User: The target is the type II restriction enzyme NspV from Nostoc sp.

Target sequence: TILTIEALRTEAAIFSAAESIHPEPLLYGVTDGKAVGTYIEQKFRLYLKEHYEFVQGNSASGIDFPGLLVDVKVTSIRQPQSSCPFKSARQKIFGLGYSLLIFVYDKIDNSTNRTATLNILHTIYVSAERTADFQMTRGIRNILANEGNKDDLIAFMSDRNLPVDEIEAGNVADEILRNPPMQGFLTISNALQWRLQYGRVIERAGQEDGILTVYRNNP

Starting antibody Fv: VH: QVQLVESGGGVVQPGRSLRLSCTASGFTFSDYFMHWVRQAPAKGLEWVAVIWLDGSIKYYADSVKGRFTFSRDNSQDTLYLQLNSLRPEDTAVYYCARHPLWVGTKYGAFDIWGQGTMVTVSS VL: AIRMTQSPSSFSASTGDRVTITCRASQDIRSYVAWYQQKSGKAPKFLIYYASTLQSGVPSRFSGSGSGTDFTLTINSLQSEDFATYYCQQYYVVPYTFGQGTRVEIT

The predicted pose of the binder on its target:
């Protein structure tokens, strides 16, 4: 069966529920979030391969489901963030260029039994147009609502340290005026790579178009 | 098809070392946790060690901890078990075993085993 | 570590017999039990997981049952190829542990 975005979301919910109740003794005592994340990403991919056909991503700068333009992120509820490759400063304004499927876990070690459970507290689908930076898009949308001009947009991008030169800033400002961005809901920090913070999408899931609750554990 | 082949066994004196290898074929090796399980002559099965998909995390049975070192080379589809400070009670057939990586109830069992390699520790 | 105790340690049987092997865990392991068959000089063969689910390719004369601490492997109508040693294994916690084995011998 060819994997669709609808099937991906349905299967992610089923996977999240199953993972939340099965023991994970090999994760007992593991504190490396990258290791936990890689484990879950690989397990989910293998779960899907049993019944679905899809183009798989590669490890270099690729996304996990390139045929669907979806990337999978796995993060702890205690510090819900991840990184992704920097492609363009425009991503803070217009979005990453792909959608996100985010598994948010709370890992619970049981020292008596020496086993662990990965409680998936939230699984969230964020459509591509909502993956832009919250503060950048909020500011830009306010400027446009108050009939601001190109110079106002350039000044704002400079005040927020958007990594663009003056020529690029002008081009982006022209693009904003032609195609105003939607409100983004990530926090995207300037670093060696983008640092994506998910606190807001966790809070707003199910309350905004394009930020969908795929699964929620109701303790 | 799917196959695991162990090698490196032999006869050694107490206190000496051996290095066992296990070569995998017919599946995507880097997708699997891998294990060593041993069986002393005329005895039952004893789990020895597990290694994570990328080799970053390893767990050992108390009987071998500190003496055995497990590693993997995903570019060569090969597992290694370094057996140091060998004792007569380490005498056993050593099997490598594959851990299925499916959600749910199969996870943690051993679905594929090699044929084993014999390690004998005696004076 | 969780101790797995099998009974009986061995017994003799004839083809066509119904064979029952039990395995008891020292603590509740829910249903995280696998069963293996091992013939002399060979590697173990995976039969059953999650107490009762047959691995693909395993004959339907094999069945498993139990939950919690008490588990049973049953061979309905024993065949000549079934004379072997059988092991249970818990995979609820690390270290994974095996029962001591049950040898099924020809009468």
């Amino acid at each position: 069966t060819i994997l669709t975005i609808e099937a991906l979301r349905t299967e992610a919910a089923i996977f999240s529920a199953a993972e939340s109740i099965h023991p994970e003794p090999l994760l007992y005592g593991v504190t490396d979030g990258k290791a936990v994340g890689t484990y879950i990403e690989q397990k989910f991919r293998l779960y899907l391969k049993e019944h679905y056909e899809f183009v798989q991503g590669n490890s270099a700068s690729g996304i996990d489901f390139p045929g669907l333009l979806v990337d999978v992120k796995v993060t702890s509820i205690r510090q819900p963030q991840s990184s992704c490759p920097f492609k363009s400063a425009r991503q803070k304004i217009f979005g990453l260029g792909y959608s996100l499927l985010i598994f948010v876990y709370d890992k619970i070690d049981n020292s008596t039994n020496r086993t662990a459970t990965l409680n998936i507290l939230h699984t969230i689908y964020v459509s591509a147009e909502r993956t832009a930076d919250f503060q950048m898009t909020r500011g830009i949308r306010n400027i446009l609502a108050n009939e601001g001009n190109k110079d106002d947009l350039i000044a704002f991008m400079s005040d927020r340290n958007l990594p663009v030169d003056e020529i690029e800033a002008g081009n982006v400002a022209d693009e904003i005026l032609r195609n105003p961005p939607m409100q983004g809901f990530l926090t995207i920090s300037n670093a060696l790579q983008w640092r994506l913070q998910y606190g807001r999408v966790i809070e707003r899931a199910g309350q905004e178009d394009g930020i969908l609750t795929v699964y929620r554990n109701n303790p | 098809q799917v196959q695991l082949v162990e090698s490196g066994g032999g006869v050694v004196q107490p206190g000496r070392s051996l290095r066992l290898s296990c070569t995998a074929s017919g599946f995507t090796f880097s997708d699997y946790f891998m294990h060593w399980v041993r069986q002393a002559p005329a005895k039952g099965l004893e789990w020895v060690a597990v290694i994570w998909l990328d080799g970053s995390i390893k767990y050992y049975a108390d009987s071998v901890k500190g003496r055995f070192t497990f590693s993997r080379d995903n570019s060569q589809d090969t597992l290694y078990l370094q057996l140091n400070s060998l004792r007569p009670e380490d005498t056993a057939v050593y099997y490598c075993a594959r851990h299925p990586l499916w959600v749910g109830t199969k996870y943690g069992a051993f679905d594929i085993w090699g044929q084993g390699t014999m390690v004998t520790v005696s004076s | 570590a969780i101790r797995m105790t099998q009974s009986p340690s061995s017994f003799s049987a004839s083809t066509g017999d119904r064979v029952t092997i039990t395995c008891r865990a020292s603590q509740d392991i829910r249903s995280y039990v696998a069963w293996y068959q091992q013939k002399s000089g060979k590697a173990p063969k995976f039969l059953i997981y999650y107490a009762s689910t047959l691995q693909s390719g395993v004959p339907s004369r094999f069945s498993g049952s139990g939950s919690g601490t008490d588990f049973t492997l049953t061979i309905n109508s024993l065949q000549s190829e079934d004379f072997a040693t059988y092991y249970c294994q818990q995979y609820y916690v690390v270290p994974y542990t095996f029962g001591q084995g049950t040898r099924v011998e020809i009468t």

Reply: All structures and binding effects here are computed predictions, not measurements.

User: The first round changes D to F at position H:31 and L to E at position H:53 (H: and L: mark the antibody's heavy and light chains, each numbered sequentially; target residues have no prefix). H:D31 in CDR-H1 forms a salt bridge with R45 and touches L46, while H:L53 in CDR-H2 rests against Q42. Is predicted binding an improvement or a regression?

Reply: A large regression. The model cannot place the antibody reliably, so no contacts explain the loss or separate the two mutations.

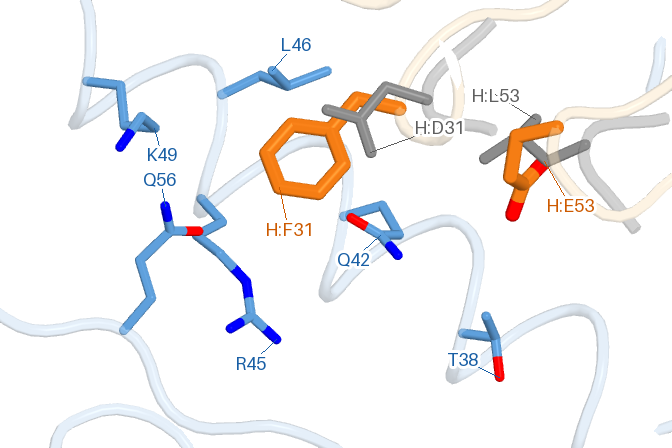
D to F at H:31 and L to E at H:53 near Q42, R45 and L46, with old side chains gray, new ones orange and target residues blue. Only one of the repeated predictions is pictured each time, with dashes for its possible hydrogen bonds; a bond that most other predictions lack is treated as absent in the text.

User: Back on the starting design, take S to H at position H:30, a CDR-H1 site without steady contact, and L to A at position H:53, beside Q42. Does that improve or worsen predicted binding?

Reply: It worsens it. H:H30 only grazes K49 and Q56, H:A53 scarcely reaches Q42, and several contacts with L26 and V30 disappear. Alanine may be too small here, though neither mutation is tested alone.

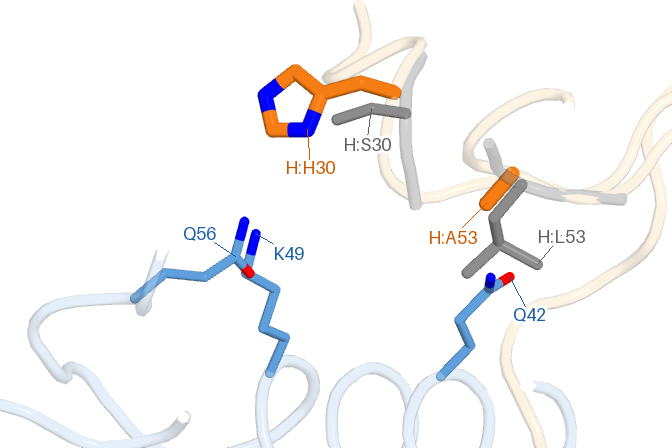
S to H at H:30 and L to A at H:53 near Q42, K49 and Q56, with the old binder overlaid on the new pose.

User: What affinity change is expected from L to Y at position H:53, again beside Q42, plus V to M at position H:103, a CDR-H3 site with no stable contact?

Reply: A predicted increase, making this the best design so far. H:Y53 lies against Y39 and Q42 and hydrogen-bonds to the Y39 backbone, while H:M103 brushes E50. Tyrosine plausibly suits this helix by offering both a broad ring and a hydroxyl, but the credit belongs to the pair.

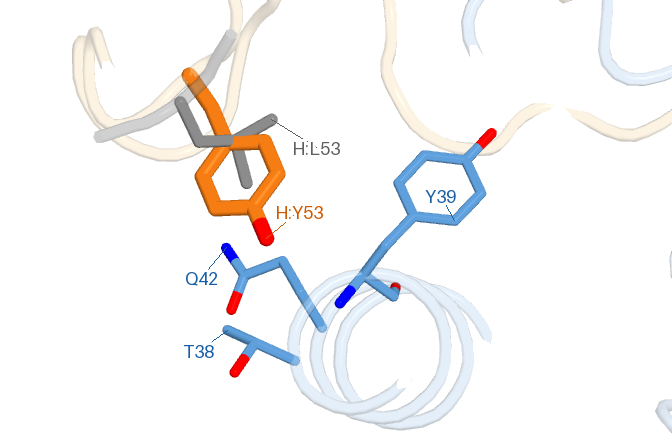
L to Y at H:53, with T38, Y39 and Q42.

User: Keeping both, the next round changes Y to L at position L:96 in CDR-L3, where tyrosine lightly touches P25 and L26. Improvement or regression?

Reply: A predicted regression. L:L96 makes no lasting contact, and the hydrogen bonds from H:D31 to Q42 and H:Y59 to L26 are lost. Leucine probably lacks the reach of the ring.

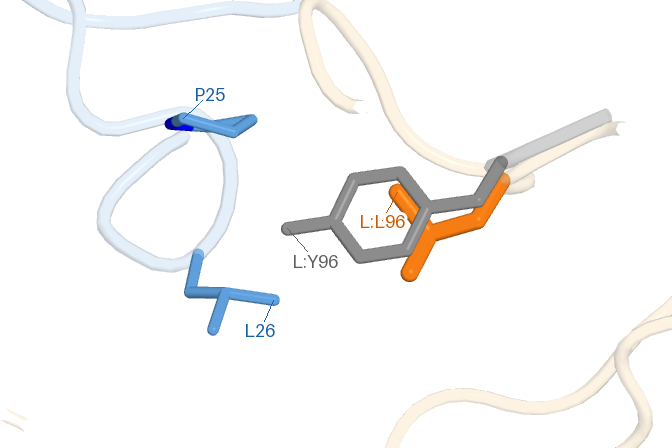
Y to L at L:96, with P25 and L26.

User: Does Y to M at position L:96, replacing that same tyrosine, improve or worsen modelled binding?

Reply: Neither; it looks neutral, so tyrosine stays. L:M96 also lacks steady contact, but H:W102 now meets Y39, Q42 and L46, perhaps offsetting hydrogen bonds lost elsewhere.

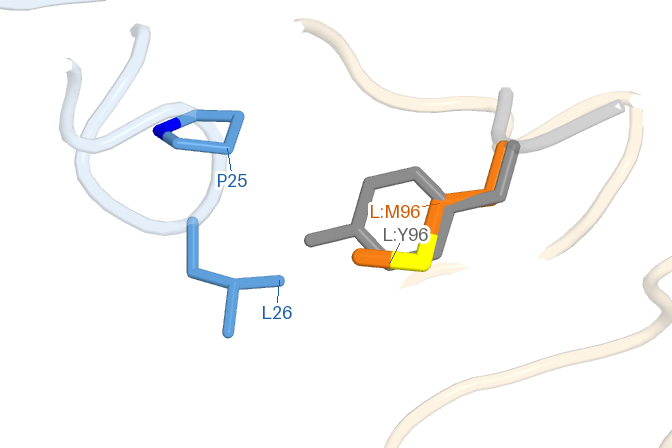
Y to M at L:96, with P25 and L26.

User: And the expected affinity change for Y to F at position L:96?

Reply: A predicted increase, and the mutation is kept. L:F96 settles against P25, as does L:V94, although H:Y107 loses its hydrogen bond to Y39. Taken with leucine and methionine, this suggests that the nonpolar patch prefers an aromatic ring without a hydroxyl.

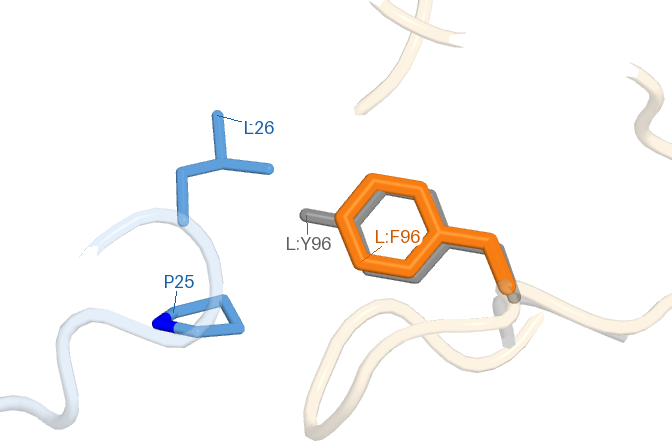
Y to F at L:96, with P25 and L26.

User: Also in CDR-L3, consider V to W at position L:93, where valine contacts T115. Is that an improvement or a regression over the best design so far?

Reply: A large regression in predicted binding. L:W93 lies against T112 and N113, while H:D31, H:W52 and H:Y53 each lose a hydrogen bond and H:K65 approaches the similarly charged R114. The bulky indole may push the whole antibody out of position.

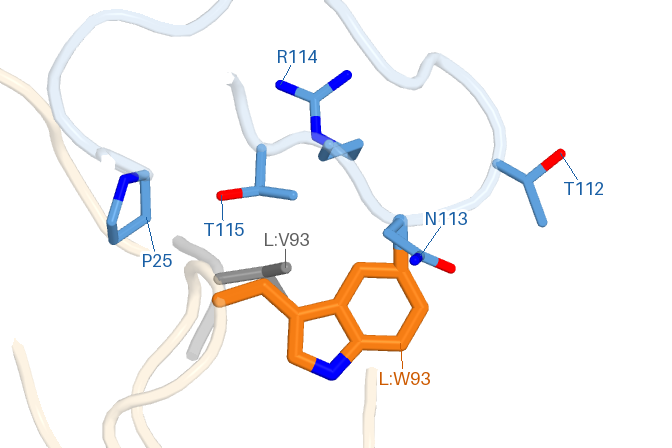
V to W at L:93, with T112, N113, R114 and T115.

User: Next come V to N at position L:93, beside T115, and D to T at position H:31. That aspartate currently hydrogen-bonds to Q42, touches L46 and pairs with R45 and K49. Does predicted binding improve or worsen?

Reply: Neither, so the pair is not kept. L:N93 hydrogen-bonds to the N113 backbone and contacts R114, whereas H:T31 merely skims Q42. A light-chain gain could be cancelling the loss of the salt bridges.

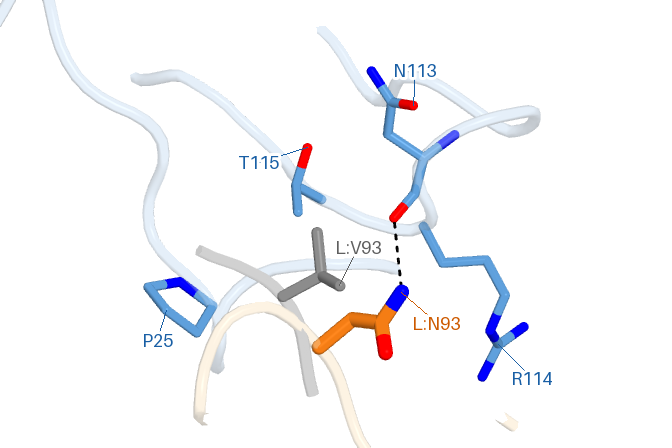
V to N at L:93, with N113, R114 and T115.

User: What affinity change is expected from V to S at position L:93, replacing the same valine, with T to P at position H:105, where the CDR-H3 threonine just reaches H22?

Reply: A computed increase, and both carry forward. L:S93 hydrogen-bonds to the backbones of N113 and R114, and L:Q27 and L:Y92 add bonds to N113 and T115, respectively. H:P105 grazes A18 and H22. A small polar residue may let the light chain sit closer, and proline may steady its own loop, but their contributions are not separated.

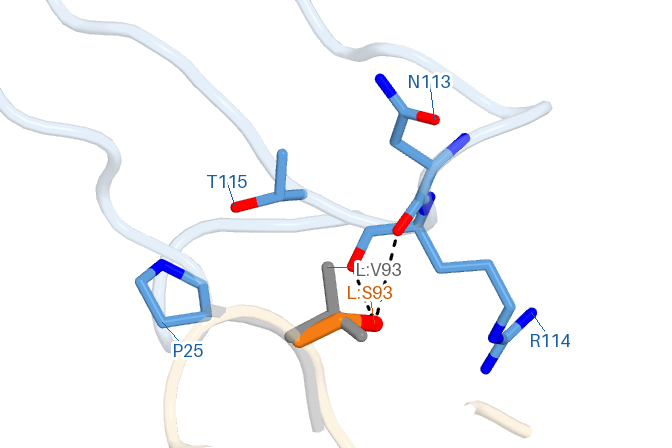
V to S at L:93, with N113, R114 and T115.

User: In CDR-H3, H:W102 leans on K43. Is W to H at position H:102 an improvement or a regression?

Reply: Neither; it is predicted to perform on par, so tryptophan stays. H:H102 hydrogen-bonds to E50, and H:M103 gains F15, A18 and E19. Losing the large ring and the L:Q27 bond to N113 may balance those gains.

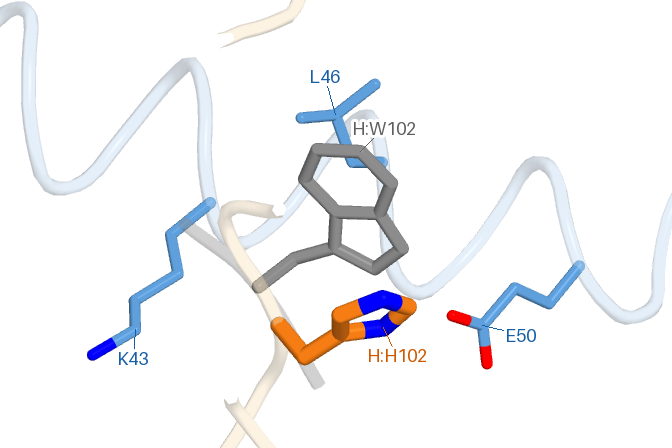
W to H at H:102, with K43, L46 and E50.

User: Does W to R at position H:102, replacing that tryptophan against K43, improve or worsen modelled binding?

Reply: It improves it, giving a new best design so far. H:R102 forms a salt bridge with E50, and H:M103 again meets F15, A18 and E19. Since histidine brings those same methionine contacts without a benefit, the charge pair is the likelier explanation.

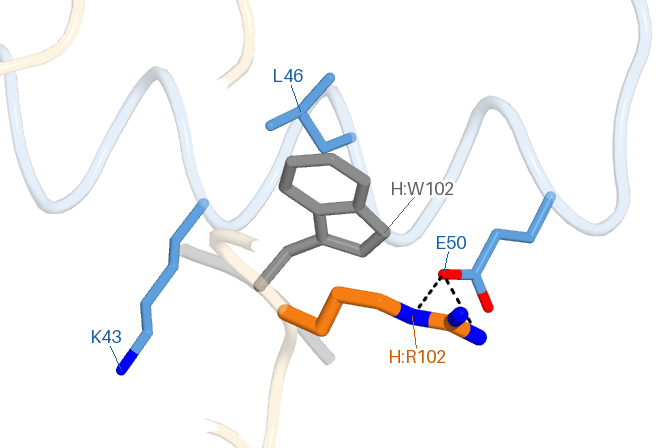
W to R at H:102, with K43, L46 and E50.

User: Now take D to F at position H:31 and P to H at position H:105. The aspartate engages Q42, L46 and K49, and the proline rests on H22. What is the expected affinity change?

Reply: A predicted decrease. H:F31 only brushes Q42 and L46, and H:H105 has faint contact with I21 and H22. Phenylalanine cannot replace the Q42 hydrogen bond or the K49 salt bridge. Both variants containing it fare worse, though each has a second mutation.

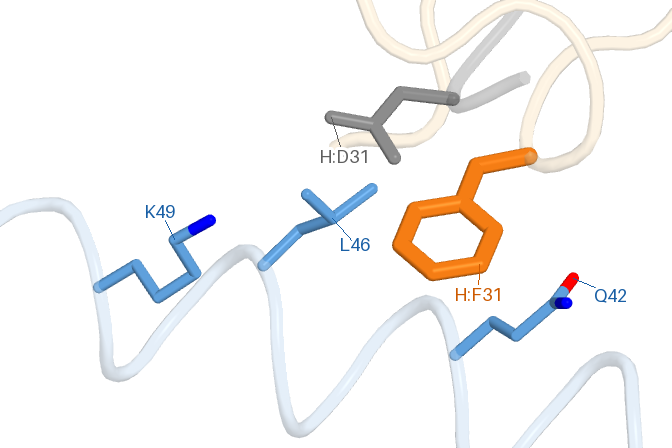
D to F at H:31, with Q42, L46 and K49.

User: H:I57 in CDR-H2 touches V30, and H:M103 covers F15, A18, E19 and Y47. Is I to M at position H:57 with M to I at position H:103 an improvement or a regression?

Reply: Neither; predicted binding is about level, and the pair is not adopted. H:M57 still meets V30, and H:I103 retains F15, A18 and Y47. Both sites seem to tolerate another hydrophobic side chain of similar size.

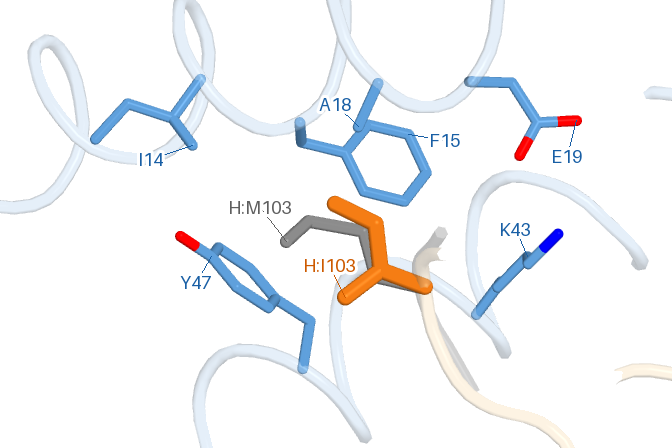
M to I at H:103, with F15, A18, E19 and Y47.

User: H:L101 in CDR-H3 sits among Y39, Q42, K43 and L46, and H:P105 against H22. Does L to Y at position H:101 with P to K at position H:105 improve or worsen predicted binding?

Reply: It worsens it. H:Y101 keeps those neighbours and hydrogen-bonds to the Y39 backbone. H:K105 retains H22, pairs with E24 and bonds to Y39, but lies near the positive K43. That repulsion, or the lost bridge from H:D31 to K49, may outweigh the new bonds; neither mutation can be blamed alone.

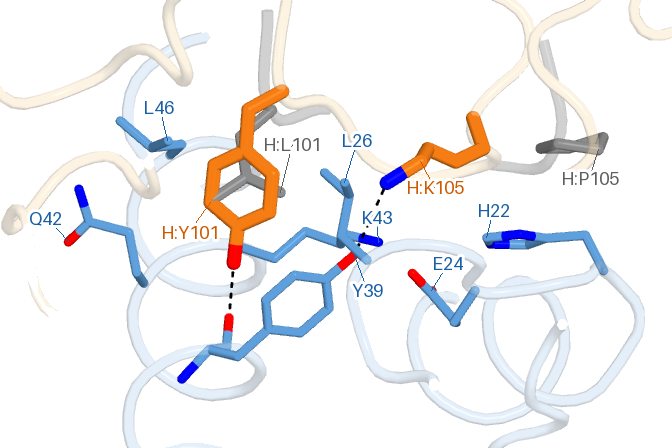
L to Y at H:101 and P to K at H:105, with H22, E24, Y39 and K43.

User: Which design comes out best overall?

Reply: The one carrying H:Y53, H:R102, H:M103, H:P105, L:S93 and L:F96. It is predicted to bind far better than the start, with a confidently modelled interface.

Its sequence: VH: QVQLVESGGGVVQPGRSLRLSCTASGFTFSDYFMHWVRQAPAKGLEWVAVIWYDGSIKYYADSVKGRFTFSRDNSQDTLYLQLNSLRPEDTAVYYCARHPLRMGPKYGAFDIWGQGTMVTVSS VL: AIRMTQSPSSFSASTGDRVTITCRASQDIRSYVAWYQQKSGKAPKFLIYYASTLQSGVPSRFSGSGSGTDFTLTINSLQSEDFATYYCQQYYSVPFTFGQGTRVEIT

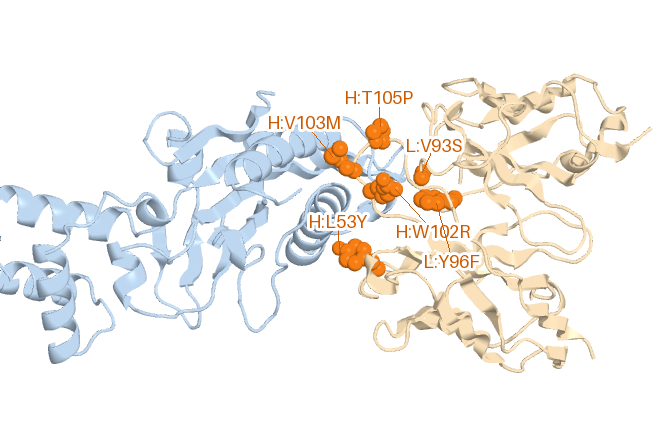
The final complex, with the target pale blue, the binder pale orange and side chains that differ from the start as orange spheres.

User: What does this target want from a binder?

Reply: Along the helix bearing Y39 and Q42, the predictions favor aromatic residues at H:33, H:52 and H:53, with leucine at H:101. Complementary charges lie alongside, H:D31 facing K49 and H:R102 facing E50, and a medium hydrophobic residue at H:103 covers F15, A18 and Y47.

Around P25 and L26, they favor phenylalanine at L:96, with H:Y59 bonding to the nearby backbone. From N113 to T115, they favor a small polar residue at L:93 beside L:Y92, though serine's benefit appears only together with proline at H:105.

They disfavor tryptophan at L:93 and leucine at L:96. Less certainly, because these mutations come in pairs, they also argue against phenylalanine at H:31, alanine or glutamate at H:53, tyrosine at H:101, and histidine or lysine at H:105.